The target is a SOCS box domain-containing protein from Araneus ventricosus.

Target sequence: MLDILRLQVLHRTEYDIEISGRFMPKPVHKALAEMWRSIPDALLSQKEMAFIITKNPDFSIEELQSTYERIVGPYPSEPTPRSLTHYCRIAIRKVMSFNLQLPHGISKLDLPATLLSFLRLEY

Starting binder sequence: VPLSPEEYRREFRRKRREFRRIVRRAREELGLFIDPEIAERVFEGLADVYSPSRIFELIVNFLQ

Predicted complex (target, then binder):
């Protein structure tokens, strides 16, 4: 259910950008990528995506796979859980959010710059 | 005639204020919690394409 809704959001957003005309550019794929980095759900695998597309004939498999990879990067061929560090980031951000420490509190952590960037959902 | 850069920025700030009101009301009135950093970044990416209320709806549908 949620995977289909998320793919529909992705598909609809790509289509609407193409028809909306000219505006000052904002990185739409960056926004969507950050949303996928923020959820604990596993990335859709190629196998799972092919199955969903079979059930929803309005999707073009080539377009949707290409758009998805642009947003999330390389994704697995088979169902694969997120990394431990992915889950740790979600837990840390959830605690910080409840304590009203986002985003400014991240810089107060005594951590290497690459880990601070990771906690900011920058990769 | 396209908007001047200053008119564009003024309109963008207006949309941001409206979006922030929507997020705040949803949290306070409905208990819908959305990570504010994610909400702001998504708003910045989609504000040229969608209204503030539509952006909020997309976020809720994605994160629920």
């Amino acid at each position: 259910m949620l995977d289909i809704l998320r793919l529909q959001v992705l598909h609809r957003t790509e289509y609407d950008i193409e028809i909306s005309g000219r505006f000052m550019p904002k990185p739409v794929h960056k926004a969507l990528a950050e949303m996928w980095r923020s959820i604990p759900d596993a990335l859709l695998s190629q196998k799972e995506m092919a199955f969903i597309i079979t059930k929803n004939p309005d999707f073009s498999i080539e377009e949707l796979q290409s758009t998805y990879e642009r947003i999330v990067g390389p994704y697995p061929s088979e169902p694969t859980p997120r990394s431990l560090t992915h889950y740790c980031r979600i837990a840390i951000r959830k605690v910080m959010s409840f304590n009203l420490q986002l985003p400014h509190g991240i810089s107060k952590l005594d951590l290497p710059a690459t880990l601070l960037s990771f906690l900011r959902l920058e990769y | 005639v396209p908007l001047s850069p200053e008119e564009y920025r003024r309109e963008f700030r207006r949309k941001r204020r409206e979006f922030r009101r929507i997020v705040r009301r949803a949290r306070e009135e409905l208990g819908l919690f959305i990570d504010p950093e994610i909400a702001e970044r998504v708003f910045e990416g989609l504000a040229d394409v969608y209204s503030p209320s539509r952006i909020f709806e997309l976020i809720v549908n994605f994160l629920q």

All structures here are computed models, and every effect on binding is a prediction drawn from them rather than a measurement.

## Mutant 1: Y8D + E44D + D48M + F62L

In the starting binder, the first incumbent, Tyr8, Glu44 and Asp48 make no lasting contact with the target. Phe62 lies against the target's Arg6, Val9, Met35, Trp36 and Ile39, with a backbone hydrogen bond to Arg6. The mutant ranks lower and cannot be placed reliably on the target. Shrinking Phe62 may loosen a largely hydrophobic contact, but the other changes could also disturb the binder's fold.

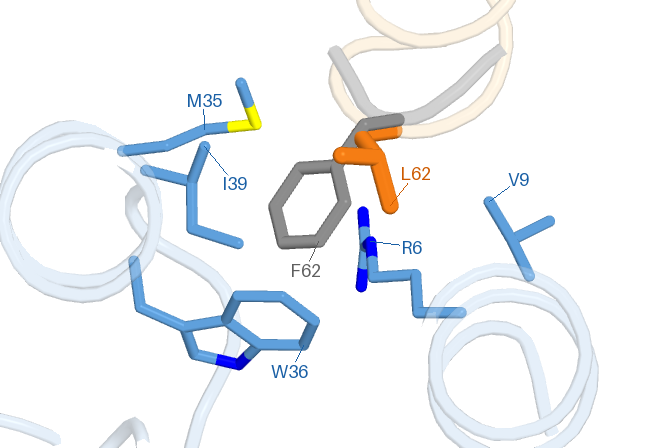
F62L near the target's Arg6, Val9, Met35, Trp36 and Ile39, with the old side chain gray, the new one orange and target residues blue. The close-ups each come from a single predicted structure, whose polar contacts are dashed; the text follows the consensus of the predictions, so the two can differ.

## Mutant 2: L46I

Leu46, in the binder's second helix, rests on the target's Val28. Isoleucine ranks worse, and its binding mode is uncertain. The two side chains are equally large, but isoleucine branches next to the backbone, which may suit the helix or the approach to Val28 less well.

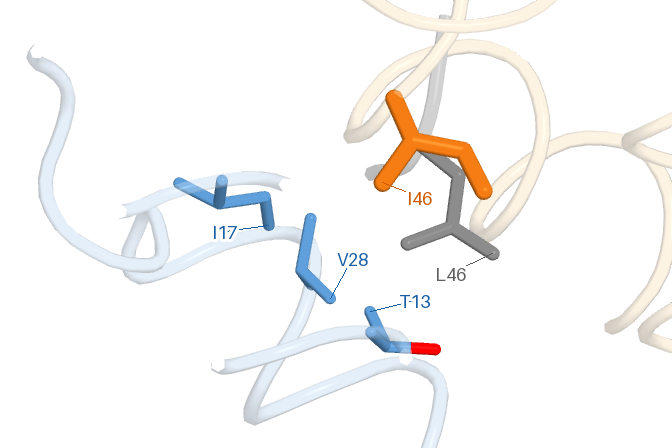
L46I with the target's Thr13, Ile17 and Val28.

## Mutant 3: I38L

Ile38, earlier in the same helix, contacts the target's Met35 and Leu121. This mutant ranks far higher and becomes the incumbent. Leu38 lies against the target's Glu34 instead, while the binder's Leu46 gains contact with the target's Ala31. Moving the branch away from the backbone may let the helix settle better, although the contacts alone hardly explain so large a gain.

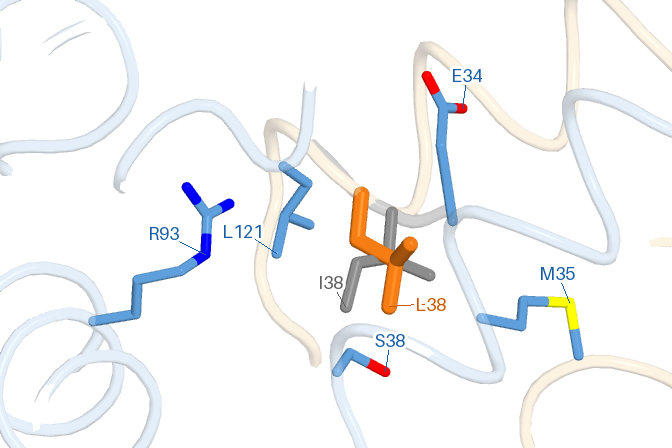
I38L with the target's Glu34, Met35, Ser38, Arg93 and Leu121.

## Mutant 4: D35K

Asp35, in the loop before the binder's second helix, forms a salt bridge with the target's Arg93. Lysine is predicted to be strongly deleterious, and no dependable pose emerges. Reversing the charge probably turns attraction to Arg93 into repulsion.

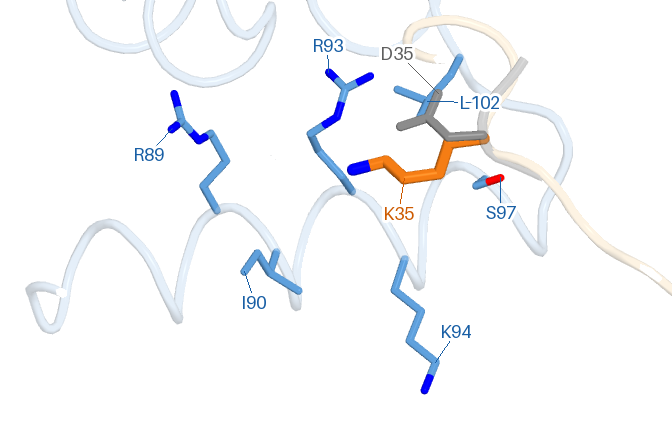
D35K laid onto the earlier pose, near the target's Arg93, Lys94, Ser97 and Leu102.

## Mutant 5: E37D + L38F + V49A + F62Y

The binder's Glu37 pairs with the target's Arg93 and contacts Leu102 and Pro103. Leu38 meets the target's Glu34, Val49 grazes its Asp16 and Val28, and Phe62 occupies the patch around its Met35 and Trp36. The mutant ranks far worse, with no trustworthy placement. A ring at 38 or a hydroxyl at 62 could crowd the interface, but no single change can be blamed.

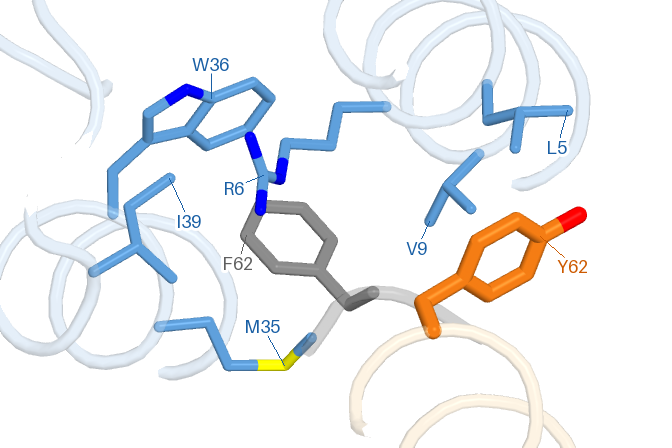
F62Y laid onto the earlier pose, near the target's Arg6, Val9, Met35 and Trp36.

## Mutant 6: D35E + L46F + Y50L + F62A

Here the binder's Asp35 bridges to the target's Arg93, Leu46 contacts Val28 and Ala31, Tyr50 hydrogen-bonds to Asp16, and Phe62 covers the Met35 patch. Together the changes rank far lower, leaving the complex unresolved. Leucine cannot supply the tyrosine's hydrogen bond, and alanine removes most of the hydrophobic surface at 62. Either loss could mask a useful change elsewhere.

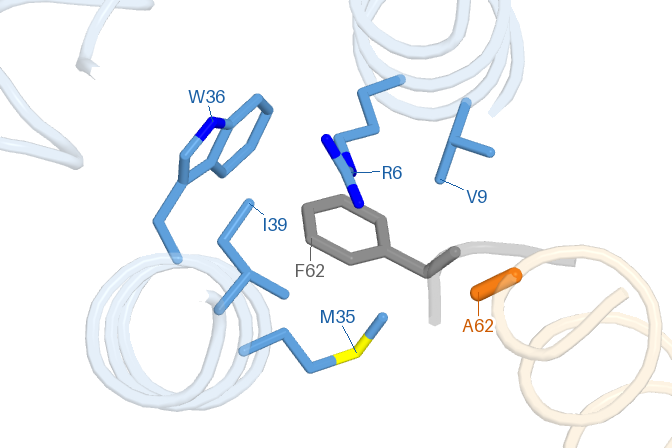
F62A laid onto the earlier pose, near the target's Val9, Met35, Trp36 and Ile39.

## Mutant 7: D35Y

The binder's Asp35, partner of the target's Arg93, now changes alone to an aromatic residue. The result ranks far worse. Tyr35 reaches the target's Lys94, Ser97 and Leu102, but the salt bridge disappears, the binder shifts, and its Phe33 leaves the target's Phe98. The ring may be too bulky to fit without displacing the binder.

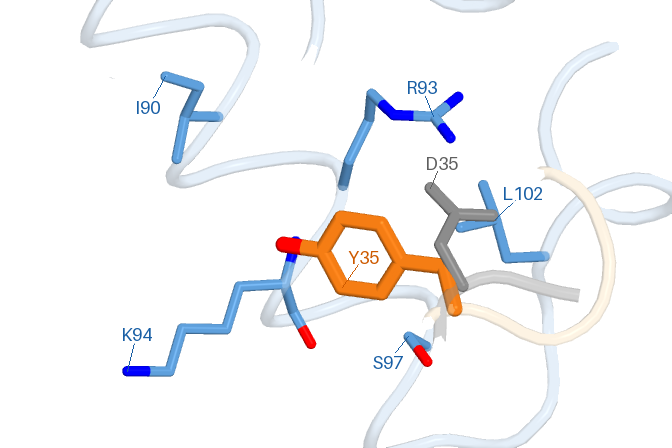
D35Y with the target's Arg93, Lys94, Ser97 and Leu102.

## Mutant 8: R41Q + D48F + Y50R + R54Q

The binder's Arg41 forms a salt bridge with the target's Glu34 and a hydrogen bond to the backbone of its Arg120. Asp48 has no stable partner, Tyr50 bonds to the target's Asp16, and Arg54 sits near the like charge of its Arg12. The set is predicted to be highly deleterious and yields no reliable pose. Any relief of repulsion at 54 is plausibly outweighed by disrupting the polar contacts at 41 and 50.

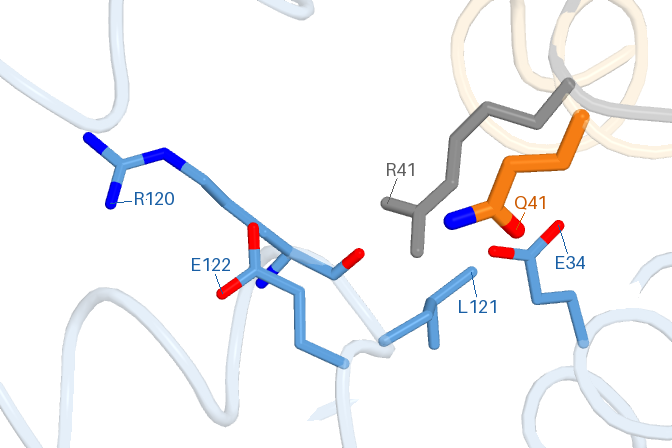
R41Q laid onto the earlier pose, near the target's Glu34, Arg120, Leu121 and Glu122.

## Mutant 9: V49Y

Val49, in the loop after the binder's second helix, only brushes the target's Asp16 and Val28. Tyrosine ranks higher and is carried forward. Its ring lies against the target's Pro25 and Val28, although the binder's Leu58 loses its hold on the target's Val9. The longer side chain probably covers nonpolar surface that valine could scarcely reach.

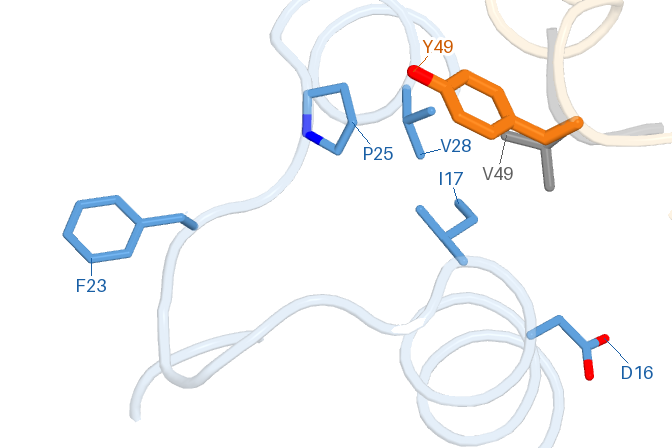
V49Y with the target's Asp16, Ile17, Phe23, Pro25 and Val28.

## Mutant 10: E37D

Glu37, in the binder's second helix, pairs with the target's Arg93 beside Leu102 and Pro103. Shortening it is predicted to be beneficial, giving a new incumbent. Asp37 keeps all these contacts, while the binder's Leu38 gains the target's Ser38 and Arg41 comes to rest against the target's Arg120. The shorter acid may draw the helix closer. This also suggests that the other changes were responsible for the drop in mutant 5.

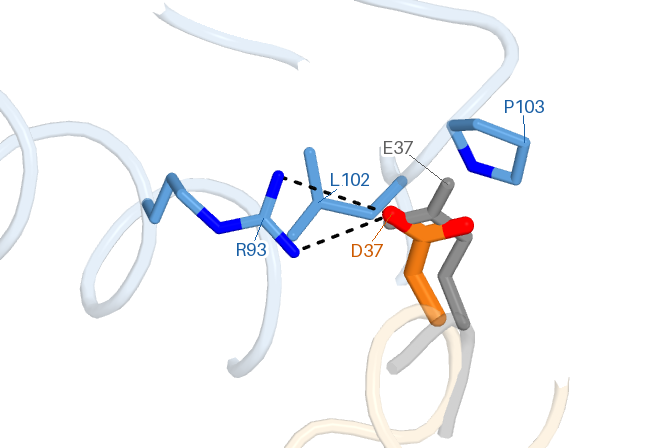
E37D with the target's Arg93, Leu102 and Pro103.

## Mutant 11: D37V

The binder's new Asp37 holds the salt bridge to the target's Arg93 and touches Leu102 and Pro103. With valine, the design ranks far lower. Only the Pro103 contact survives, and the binder's Arg41 no longer rests against the target's Arg120. Nonpolar contact seems a poor substitute for the charge here.

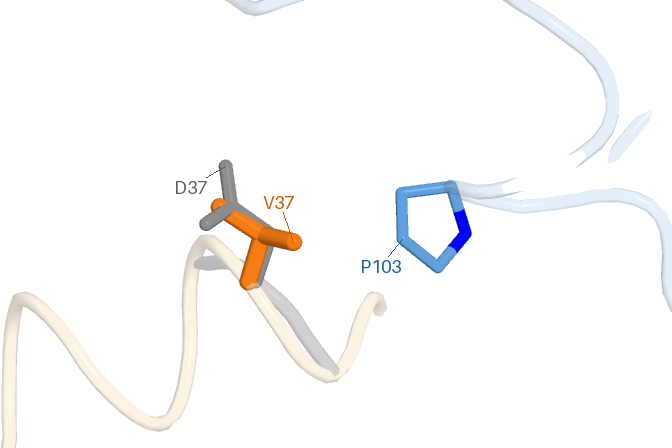
D37V near the target's Pro103, with the old binder laid onto the new pose.

## Mutant 12: D35V + L46F + L58V + F62V

The binder's Asp35 pairs with the target's Arg93, and Leu46 contacts Val28 and Ala31. In the third helix, Leu58 skims the target's Val9, while Phe62 meets its Arg6, Met35, Trp36 and Ile39. The mutant ranks better, and all four changes join the incumbent.

Phe46 spreads across the target's Ile17, Val28, Ala31 and Leu32. Val58 reaches the target's Met35, and Val62 contacts its Val9, Met35 and Trp36 while keeping the backbone hydrogen bond to Arg6. The binder's Asn61 and Leu63 gain the target's Val9 and Met35, respectively. There are costs: Val35 gives up the salt bridge and only grazes the target's Ser97 and Leu102, the binder's Phe33 and Leu38 lose their serine contacts, and Arg41 nears the like charge of the target's Arg93.

A larger residue at 46 and smaller ones in the third helix may fit the hydrophobic surface better together, though none can be credited alone. The salt bridge at 35 appears dispensable in this setting, so added charge or bulk may have mattered more in mutants 4 and 7.

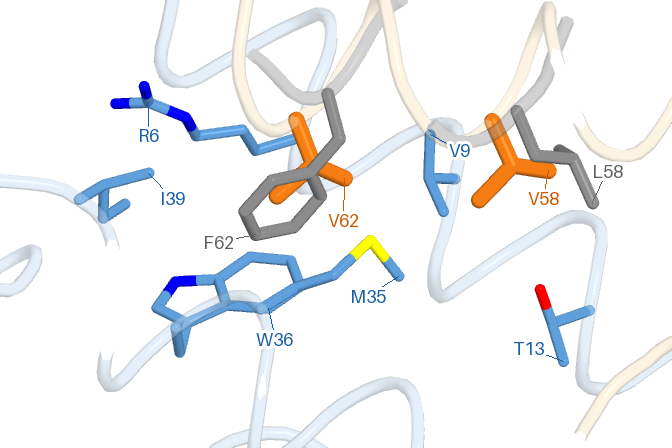
F62V and L58V with the target's Arg6, Val9, Thr13, Met35, Trp36 and Ile39.

## Mutant 13: G45E

Gly45, in the binder's second helix, lightly touches the target's Pro27, Val28 and Ala31. Glutamate ranks far worse, and the model cannot settle on a pose. The helix probably passes too close to this nonpolar surface to admit a long, charged side chain.

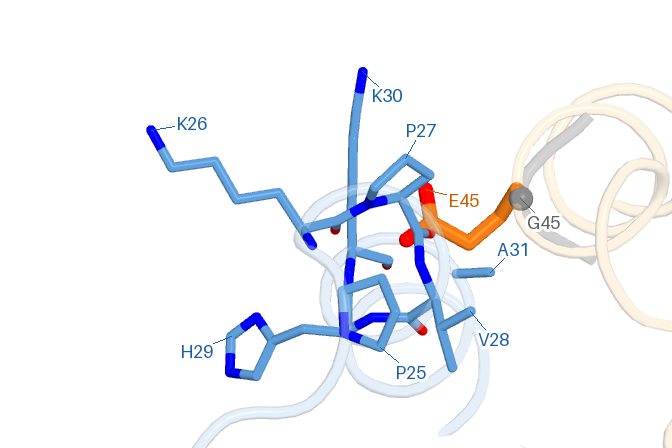
G45E laid onto the earlier pose, near the target's Pro27, Val28 and Ala31.

## Mutant 14: V42A

The binder's Val42 sits against the target's Met35. Alanine is predicted to be about neutral, so the incumbent keeps valine. Ala42 makes only faint contact with the target's Ala31 and Met35, and the binder's Leu38 trades the target's Glu34 for Ser38. Valine's extra methyl groups seem to contribute little, or the rearrangement compensates for them.

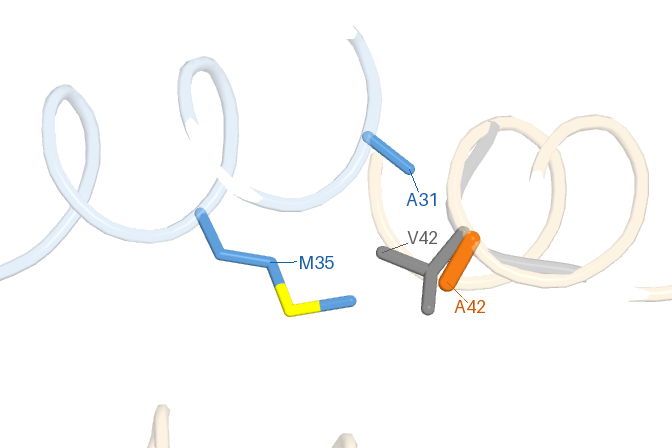
V42A with the target's Ala31 and Met35.

## Mutant 15: D37W

The binder's Asp37 still pairs with the target's Arg93, next to Leu102 and Pro103. Tryptophan is predicted to be strongly deleterious and leaves the binder without a credible placement. Like valine, it removes the charge, and its large ring may also crowd the site.

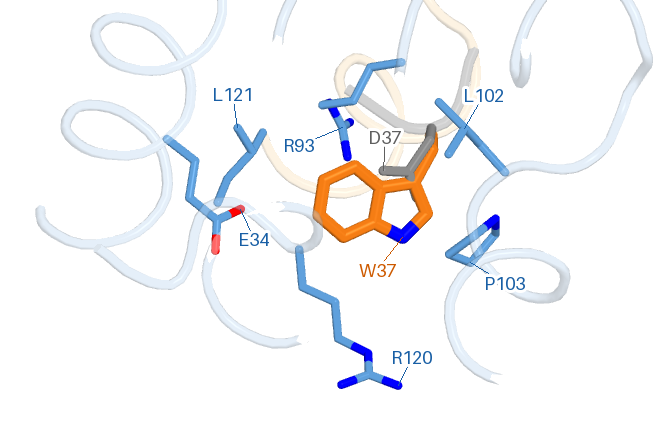
D37W with the target's Glu34, Arg93, Leu102, Pro103, Arg120 and Leu121.

## Mutant 16: D37T + Y49Q + Y50D + Q64M

Besides the binder's Asp37 at the target's Arg93, this mutant replaces Tyr49, which lies on Ile17, Pro25 and Val28, and Tyr50, which contacts Asp16 and Ile17. The terminal Gln64 just reaches the target's Leu2. The mutant ranks far lower. The binder adopts a different pose, with Thr37 at the target's Pro81, Met64 grazing its Leu111, and no persistent contact at 49 or 50. Losing the salt bridge and both rings probably releases both ends of the second helix.

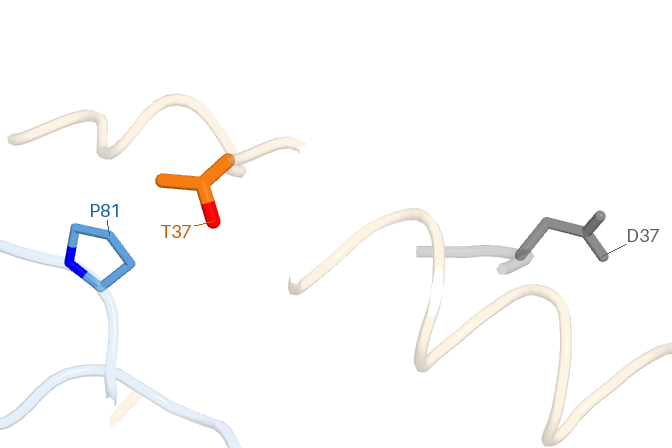
D37T near the target's Pro81, with the old binder laid onto the new pose.

## Mutant 17: F46I

The binder's Phe46 spans the target's Ile17, Val28, Ala31 and Leu32. Isoleucine ranks lower, and the incumbent stands. Ile46 retains only Val28, and the binder's Tyr50 loses the target's Ile17. Isoleucine has now ranked below both leucine and phenylalanine, suggesting that this position needs reach that an early-branching side chain lacks.

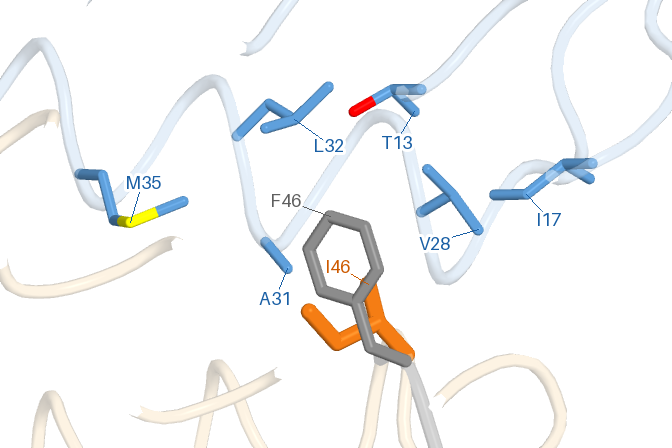
F46I with the target's Thr13, Ile17, Val28, Ala31, Leu32 and Met35.

## The final design and the target's preferences

The best design overall is mutant 12, which carries D35V + E37D + I38L + L46F + V49Y + L58V + F62V. It ranks far higher than the starting binder, and its interface is modelled with confidence.

Final binder sequence: VPLSPEEYRREFRRKRREFRRIVRRAREELGLFIVPDLAERVFEGFADYYSPSRIFEVIVNVLQ

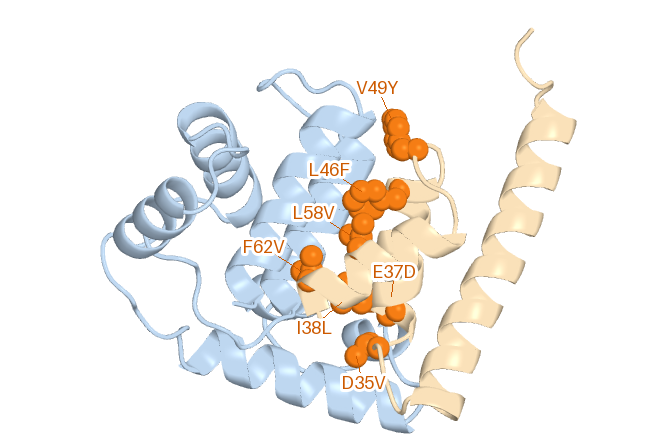
The final complex, with the target pale blue, the binder pale orange and side chains that differ from the start as orange spheres.

The predictions favor a binder that covers the target's hydrophobic surface and secures its edges with polar contacts. Leucine is preferred to isoleucine at binder position 38, beside the target's Glu34 and Met35. Aromatic rings suit 46 and 49, covering the target's Ile17, Pro25, Val28, Ala31 and Leu32. Valines at 58 and 62 fit the region around the target's Val9, Met35 and Trp36, though they were favored only in combination. Position 42 accepts valine or alanine.

At the edges, the predictions favor an acid at 37, preferably aspartate, facing the target's Arg93. The binder's Arg41 pairs with the target's Glu34, and Tyr50 hydrogen-bonds to its Asp16; both seem worth keeping, although neither was changed alone. The models argue against an uncharged residue at 37, a positive charge or large ring at 35, isoleucine at 46, and a long, charged side chain in place of Gly45.